# Design review: a 63-residue minibinder against a C1q domain from Mytilus

The target is a C1q domain-containing protein from the mussel genus Mytilus.

Target sequence: MPAFTASLSSAQNINANDVVTFDKVWTKNGNHYDPNTGIFQAPREGLYHVSTTVMSASGKNVFVHIWQNENKTVALYPGPGYSEATANMVLHLKKGDKVTVRGGDNPDLFSSSENYCLFSAYLIA

Starting binder sequence: SRREELKAFVRVQLKQYRKQKSNVKKLLRENPDLSEEEVRNLKRAIKSIETQIAVIEAILEAI

Predicted structure:
């Protein structure tokens, strides 16, 4: 069963459309999530549960989307000042489809060893 | 089994959100320089995390 859960180990500022690299892997089955690129690639077609949580820093904005390949799916826009947003999606992925979290603007993601930002996916069916 | 593998991954996700809740509470408690808006946002974040935990618990129970 393809699966992973990862977090950001430190704050990350990225450009619009850049991939957020959730670098700290907590659990996985297979090597379908690459913590160096932030890309999950579906090894087979099916329905996947996909979730992410993001938090903004003091005085900073976060605006990101979950992407399937080159298409935006859902936005997360908690606003500034330690605001949190979480999205849960069920996505139909084809074999080789990529799922990422990417900047919608120049976001300042807040995190630390306390793991405030999370990214997770697993095959349901 | 596939079902037991799925439960195991969902339990890790649940542990992560429970830890996140604890860490957000700690951030709120230990930072005296938070603005009124930041305090409200962190309290709202705790409520959001509690909701996420309840969703994950329901998923785990349904598996």
């Amino acid at each position: 069963m393809p699966a992973f859960t990862a977090s950001l180990s430190s704050a990350q500022n990225i450009n619009a459309n850049d991939v957020v690299t959730f670098d700290k892997v907590w659990t996985k089955n297979g090597n379908h999530y690459d913590p160096n690129t932030g890309i999950f690639q579906a090894p087979r077609e099916g329905l996947y549960h996909v979730s992410t949580t993001v938090m903004s820093a003091s005085g900073k904005n976060v605006f990101v989307h979950i992407w399937q390949n080159e298409n935006k799916t859902v936005a997360l826009y908690p606003g500034p000042g330690y605001s949190e947003a979480t999205a849960n999606m069920v996505l139909h992925l084809k074999k080789g489809d990529k799922v990422t979290v990417r900047g919608g603007d120049n976001p300042d993601l807040f995190s630390s060893s306390e793991n405030y930002c999370l990214f997770s996916a697993y095959l349901i069916a | 089994s596939r079902r037991e593998e799925l439960k195991a991954f969902v339990r890790v996700q649940l542990k992560q959100y429970r830890k996140q809740k604890s860490n957000v509470k700690k951030l709120l408690r230990e930072n005296p320089d938070l603005s009124e808006e930041e305090v409200r946002n962190l309290k709202r974040a705790i409520k959001s995390i509690e909701t996420q935990i309840a969703v994950i618990e329901a998923i785990l129970e349904a598996i």

Nothing here was measured: the structures are modelled, and each verdict on binding is a computed prediction based on how favorable the modelled interface looks.

## Q13E + R18K

The interaction made by the Q13E + R18K mutant is predicted to gain strength over the starting design, and both substitutions are carried forward. Position 13 is on the binder's helix 1, where Gln13 hydrogen-bonds to target Ser51. Glu13 keeps that bond, adds one to target Tyr122 and packs against target Ser120. Residue 18 has no steady target contact before or after. The extra polar contacts of Glu13 probably help, though the pair was not split.

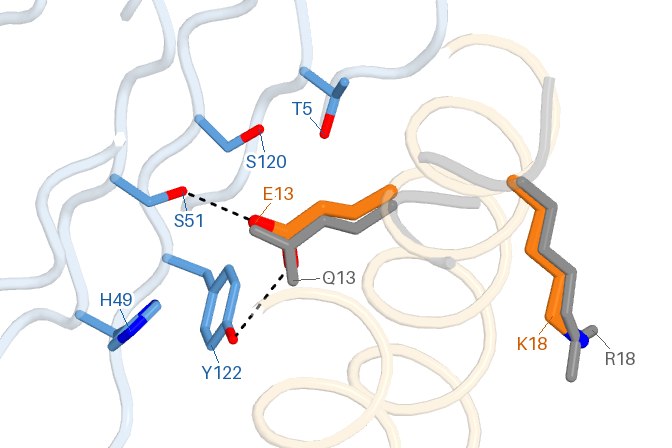
Close-up of Q13E + R18K near target residues Ser51, Ser120 and Tyr122, with the old side chain in gray, the new one in orange and the target in blue. These views use one predicted model apiece and draw its polar contacts as dashes; only those that persist from model to model count as bonds in the text.

## E38V

Against the best design so far, the E38V mutant loses heavily on predicted affinity, so Glu38 stays. This residue, on helix 2, hydrogen-bonds to target Ser58 and packs against target Gly81 and Tyr82. Val38 keeps the packing but loses the hydrogen bond, and binder Leu27 and Leu34 also lose their contact with Tyr82. The likely reason is that valine's nonpolar side chain cannot replace glutamate's polar link to the Ser58 loop.

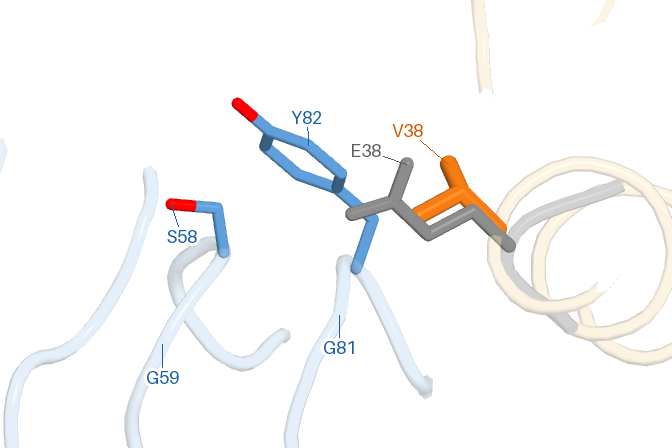
Close-up of E38V beside target residues Ser58, Gly81 and Tyr82.

## L34F

With L34F in place, the binder is predicted to underperform the best design so far, and Leu34 is kept. The residue sits in the loop between the binder's helices, against target Tyr82. Phe34 still packs there, but Leu27 on helix 1 loses its own contact with the same tyrosine. Phenylalanine's larger ring may crowd a spot that leucine shares comfortably with its neighbor.

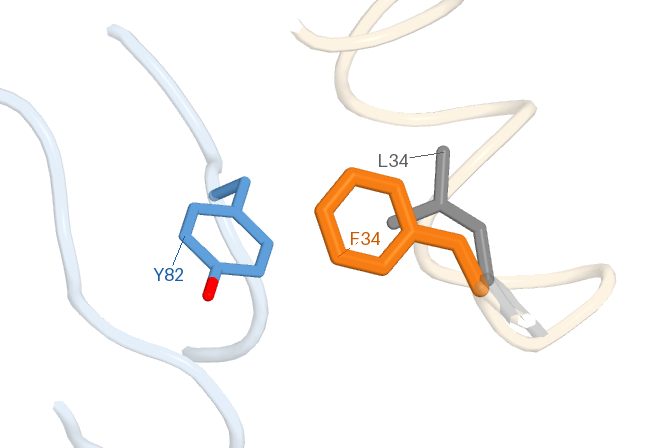
Close-up of L34F beside target residue Tyr82.

## V12T

Benchmarked against the best design so far, the V12T mutant ranks lower for predicted binding, and Val12 remains. On helix 1, Val12 packs against target Trp26 and Thr27; Thr12 keeps only Thr27. Nearby, Glu13 loses its contacts with target Ser120 and Tyr122, and Tyr17 no longer packs against target Thr53. Threonine is close to valine in size but more polar, which probably suits the face of a tryptophan less well.

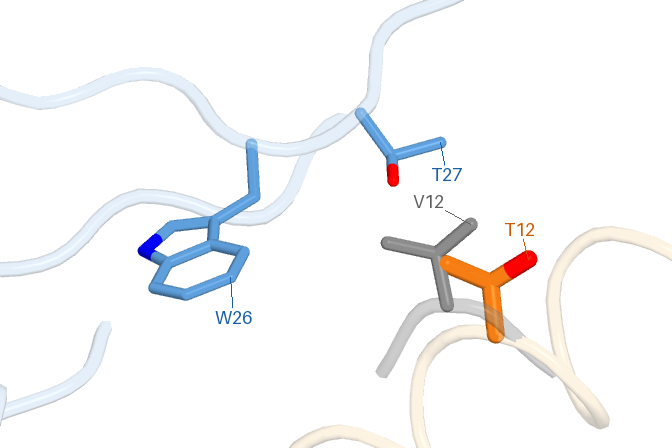
Close-up of V12T beside target residues Trp26 and Thr27.

## I49Y + I59V

The interaction made by the I49Y + I59V mutant is predicted to lose much of its strength against the best design so far, and neither substitution is kept. Both positions are on helix 2. Ile49 makes only marginal contact with target Glu84, whereas Tyr49 packs against it. Ile59 packs against target His49, and the shorter Val59 has no steady contact. On helix 1, Phe9 loses target Thr27 and Lys28 but gains Tyr122, while Gln20 gains contacts with target Asn115 and Leu118. Added bulk at 49 or lost reach at 59 could be responsible; the pair does not say which.

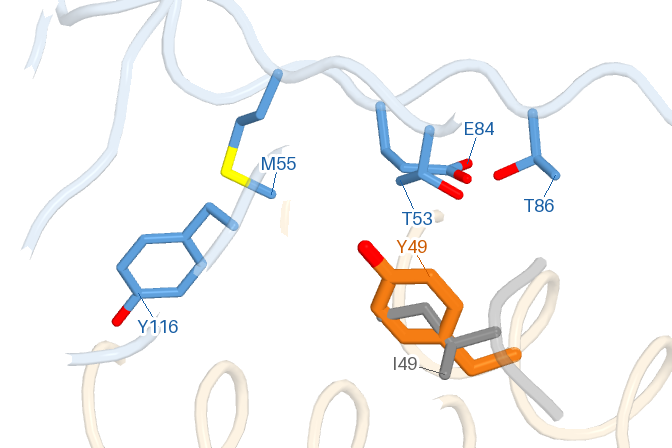
Close-up of I49Y near target residues Thr53, Glu84 and Thr86.

## N41D

Against the best design so far, the N41D mutant loses by a wide margin on predicted affinity, so Asn41 stays. This helix 2 residue hydrogen-bonds to the backbone of target Pro80 and Gly81 and to target Ser83, which it also packs against. The model does not place Asp41 with confidence, so its contacts cannot be compared. The plain chemical difference is a neutral amide exchanged for a negative charge, which probably suits this cluster of hydrogen bonds poorly.

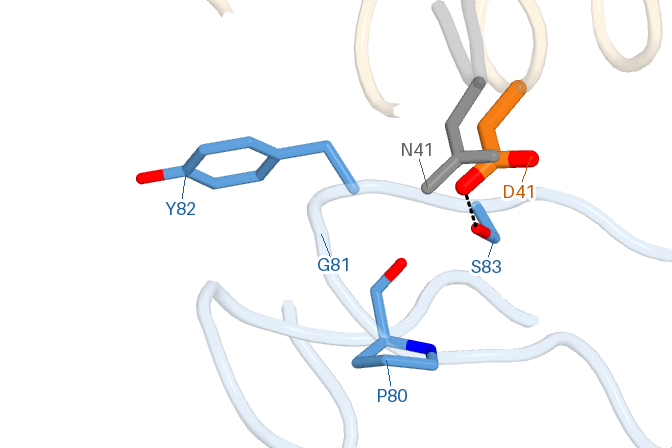
Close-up of N41D near target residues Pro80, Gly81 and Ser83.

## Q20I

With Q20I in place, the binder is predicted to outbind the best design so far by a large margin, and Ile20 is carried forward. Gln20, on helix 1, hydrogen-bonds to the backbone of target Tyr116. Ile20 gives that up and packs against target Leu118 instead. A nonpolar side chain facing a nonpolar leucine is the likely source of the gain, and it seems to outweigh the lost hydrogen bond.

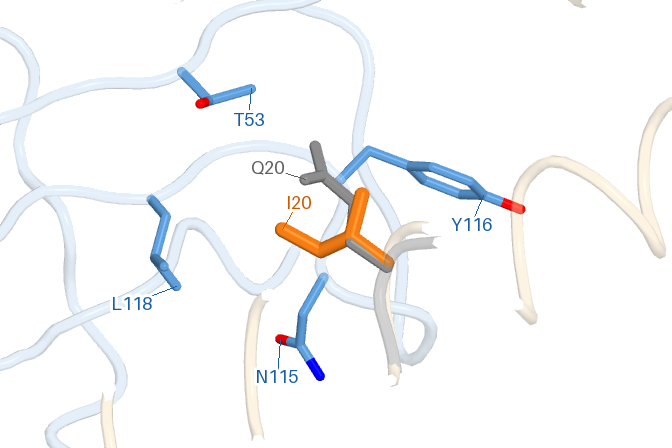
Close-up of Q20I near target residues Tyr116 and Leu118.

## L27R

Benchmarked against the best design so far, the L27R mutant ranks about equally for predicted binding, and Leu27 is retained. On helix 1, Leu27 packs against target Tyr82, Phe110 and Tyr116. Arg27 keeps Phe110, loses Tyr82 and exchanges its packing on Tyr116 for a hydrogen bond. Ile20 gains contact with Tyr116, while Asn23 loses its hydrogen bond to the side chain of target Glu114. Arginine's long, polar side chain seems to offset the lost packing with new contacts.

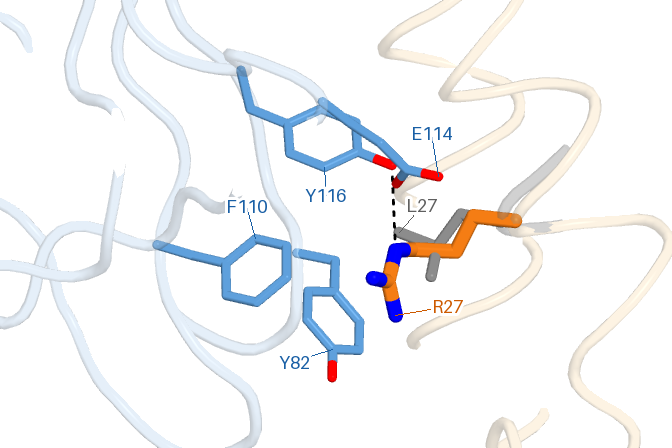
Close-up of L27R near target residues Tyr82, Phe110 and Tyr116.

## E5D

The interaction made by the E5D mutant is predicted to keep roughly the strength of the best design so far, and Glu5 stays. Near the start of helix 1, Glu5 hydrogen-bonds to target Asn29. Asp5, with the same charge on a shorter side chain, has no steady target contact, although Phe9 gains packing on target Met1. The Asn29 bond therefore appears to contribute little by itself.

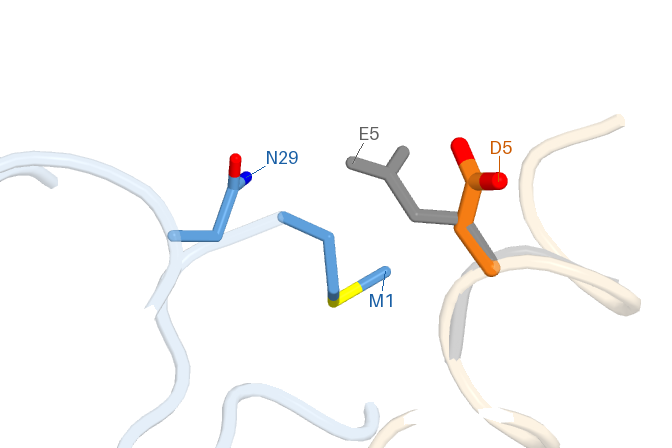
Close-up of E5D near target residues Met1 and Asn29.

## E38R + N41I

Against the best design so far, the E38R + N41I mutant loses badly on predicted affinity, and neither substitution is kept. On helix 2, Arg38 hydrogen-bonds to the backbone of target Gly81 and packs there, but loses Glu38's contacts with target Ser58 and Tyr82. Ile41 still packs against target Ser83 but makes none of Asn41's hydrogen bonds. Losing polar contacts at both positions is a likely cause, though their shares cannot be separated.

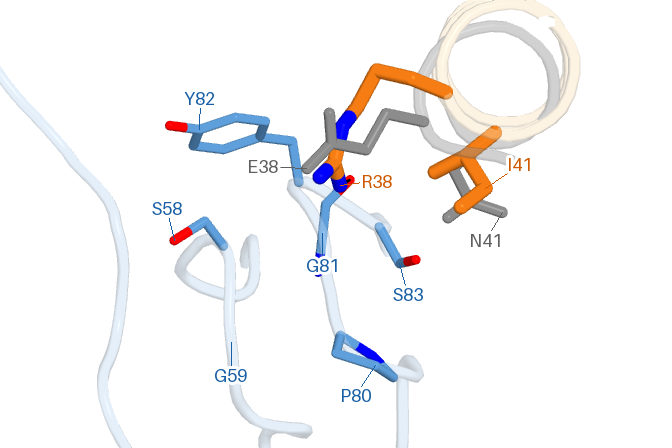
Close-up of E38R + N41I near target residues Ser58, Gly81, Tyr82 and Ser83.

## Y17R

With Y17R in place, the binder is predicted to fall far short of the best design so far, and Tyr17 is kept. In the middle of helix 1, Tyr17 hydrogen-bonds to target Thr53 and packs against Thr53 and Leu118. Arg17 keeps the hydrogen bond but loses the packing, and Val12 loses target Trp26. The charged arginine probably cannot replace an aromatic ring against Leu118.

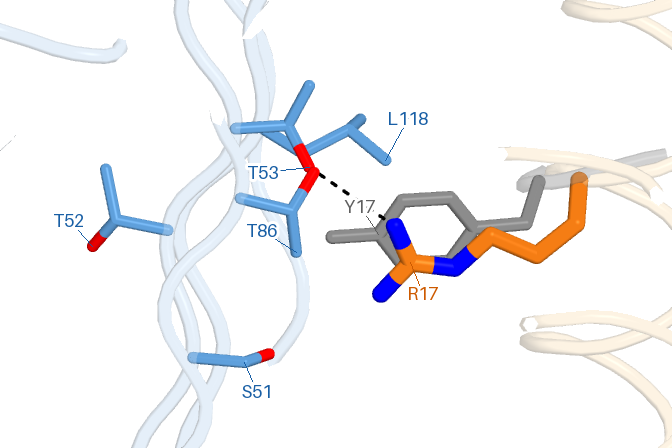
Close-up of Y17R near target residues Thr53 and Leu118.

## I20W

Benchmarked against the best design so far, the I20W mutant ranks far lower for predicted binding, so Ile20 stays. Trp20 keeps the contact with target Leu118 and adds packing on target Thr53 and Glu84. Further along helix 1, however, Arg2 loses target Met1, Glu5 loses its bond to Asn29 and Phe9 loses Lys28. More contact at position 20 does not help here, perhaps because tryptophan is too bulky for the space that isoleucine fills.

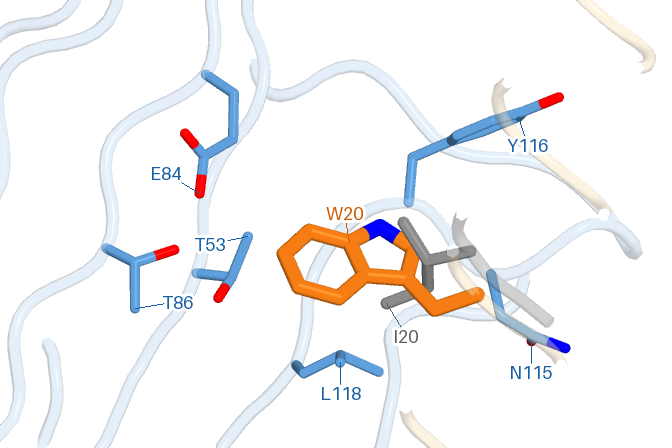
Close-up of I20W near target residues Thr53, Glu84 and Leu118.

## F9L + I59Q

The interaction made by the F9L + I59Q mutant is predicted to hold about the same strength as the best design so far, and neither substitution is carried forward. Leu9, on helix 1, packs against the same target residues as Phe9: Ala3, Thr27, Lys28 and Asn29. On helix 2, Gln59 keeps Ile59's packing on target His49 and adds hydrogen bonds to His49 and Tyr122. Glu13 exchanges its bond to Tyr122 for one to Ser120. The new polar contacts bring no clear net gain, and the pair could hide opposing effects.

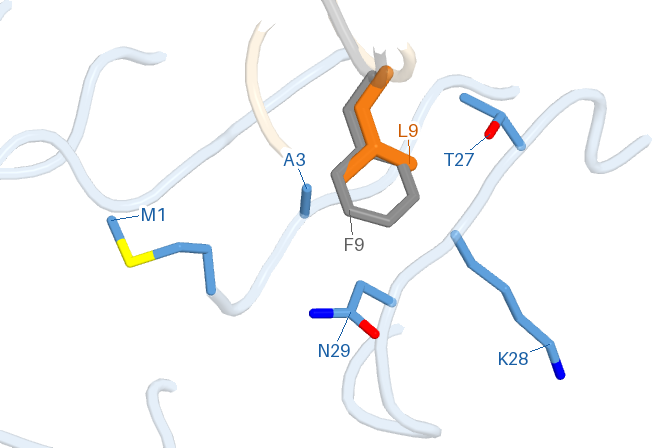
Close-up of F9L near target residues Ala3, Thr27, Lys28 and Asn29.

## Q16F

Against the best design so far, the Q16F mutant loses by a large margin on predicted affinity, and Gln16 remains. On helix 1, Gln16 packs against target Trp26 and Leu118. Phe16 keeps both and adds target Ser7 and Asn115. Meanwhile, Glu5 loses its bond to Asn29, Val12 loses Trp26 and Glu13 loses Ser120. The local contacts do not explain the drop; the larger ring may disturb its neighbors' fit.

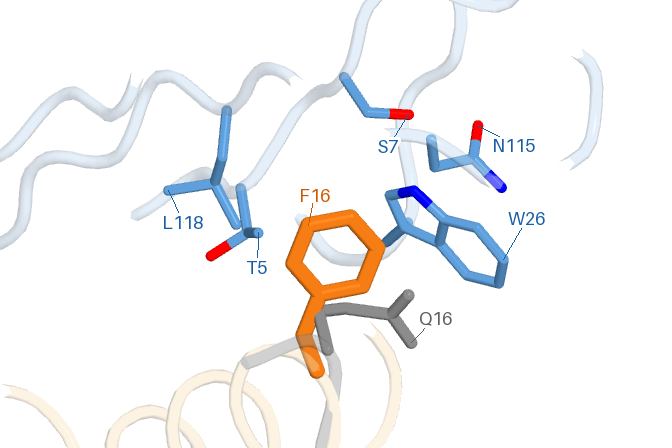
Close-up of Q16F near target residues Ser7, Trp26, Asn115 and Leu118.

## N23F + I49Q

With N23F + I49Q in place, the binder is predicted to roughly match the best design so far, and neither substitution is kept. On helix 1, Asn23 packs against target Glu114 and Tyr116 and hydrogen-bonds to Glu114's side chain and backbone. Phe23 retains only the packing. On helix 2, Gln49 gains hydrogen bonds to target Thr53, Glu84 and Thr86, and Lys26 forms a salt bridge with Glu114. Polar gains may balance polar losses, but the pair cannot confirm it.

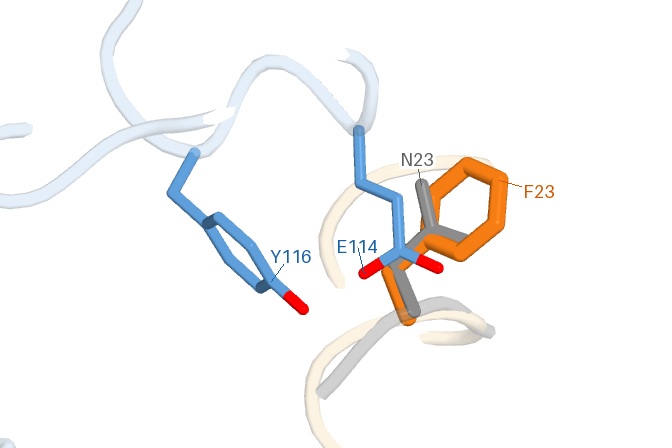
Close-up of N23F near target residues Glu114 and Tyr116.

## F9H

Benchmarked against the best design so far, the F9H mutant ranks higher for predicted binding, and His9 is carried forward. Phe9 packs against target Ala3, Thr27, Lys28 and Asn29. His9 keeps three of these and replaces the packing on Thr27 with a hydrogen bond; Ile20 also gains contact with target Tyr116. Histidine is aromatic yet polar, which probably suits this mixed patch better than a purely nonpolar ring.

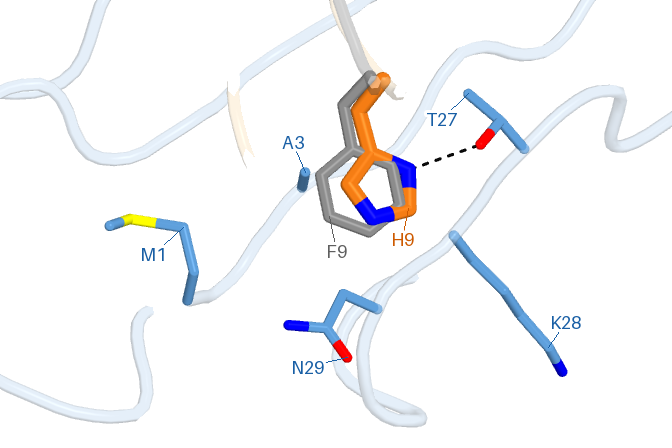
Close-up of F9H near target residues Ala3, Thr27, Lys28 and Asn29.

## The final design

The best design overall carries Q13E, R18K, Q20I and F9H, and is predicted to bind far better than the starting design.

Final binder sequence: SRREELKAHVRVELKQYKKIKSNVKKLLRENPDLSEEEVRNLKRAIKSIETQIAVIEAILEAI

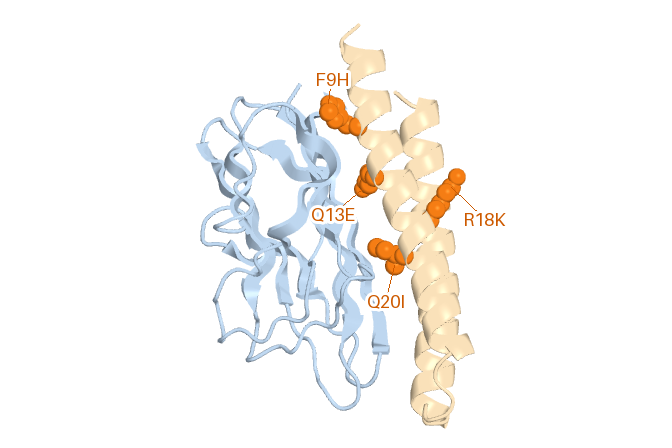
The whole final complex, with the target in pale blue, the binder in pale orange and the side chains that differ from the start as orange spheres.

## What this target wants from a binder

The predictions favor a helix 1 that mixes nonpolar and polar side chains. Position 20 wants a mid-sized nonpolar residue against Leu118: isoleucine is favored over both glutamine and tryptophan. Position 17 wants tyrosine, which combines packing with a hydrogen bond to Thr53. Position 12 favors valine beside Trp26, and position 16 favors glutamine over phenylalanine. At position 9, histidine is favored over phenylalanine; leucine looks similar to phenylalanine, but was tried only alongside I59Q. Glutamate at 13 looks useful, with the small doubt that it arrived with R18K.

On helix 2, keep Glu38 and Asn41, which hold the polar loop and strand edge around Ser58, Gly81 and Ser83. Valine at 38 and aspartate at 41 are each predicted to be costly alone, and the arginine and isoleucine pair fares no better. In the connecting loop, leucine is favored over phenylalanine at 34.

Positions 5 and 27 look more tolerant, since aspartate and arginine there change little. Positions 23, 49 and 59 remain uncertain because they were changed only in pairs. Above all, avoid judging a substitution by added contact alone: the larger rings at 16 and 20 touch more of the target, yet are predicted to bind far worse.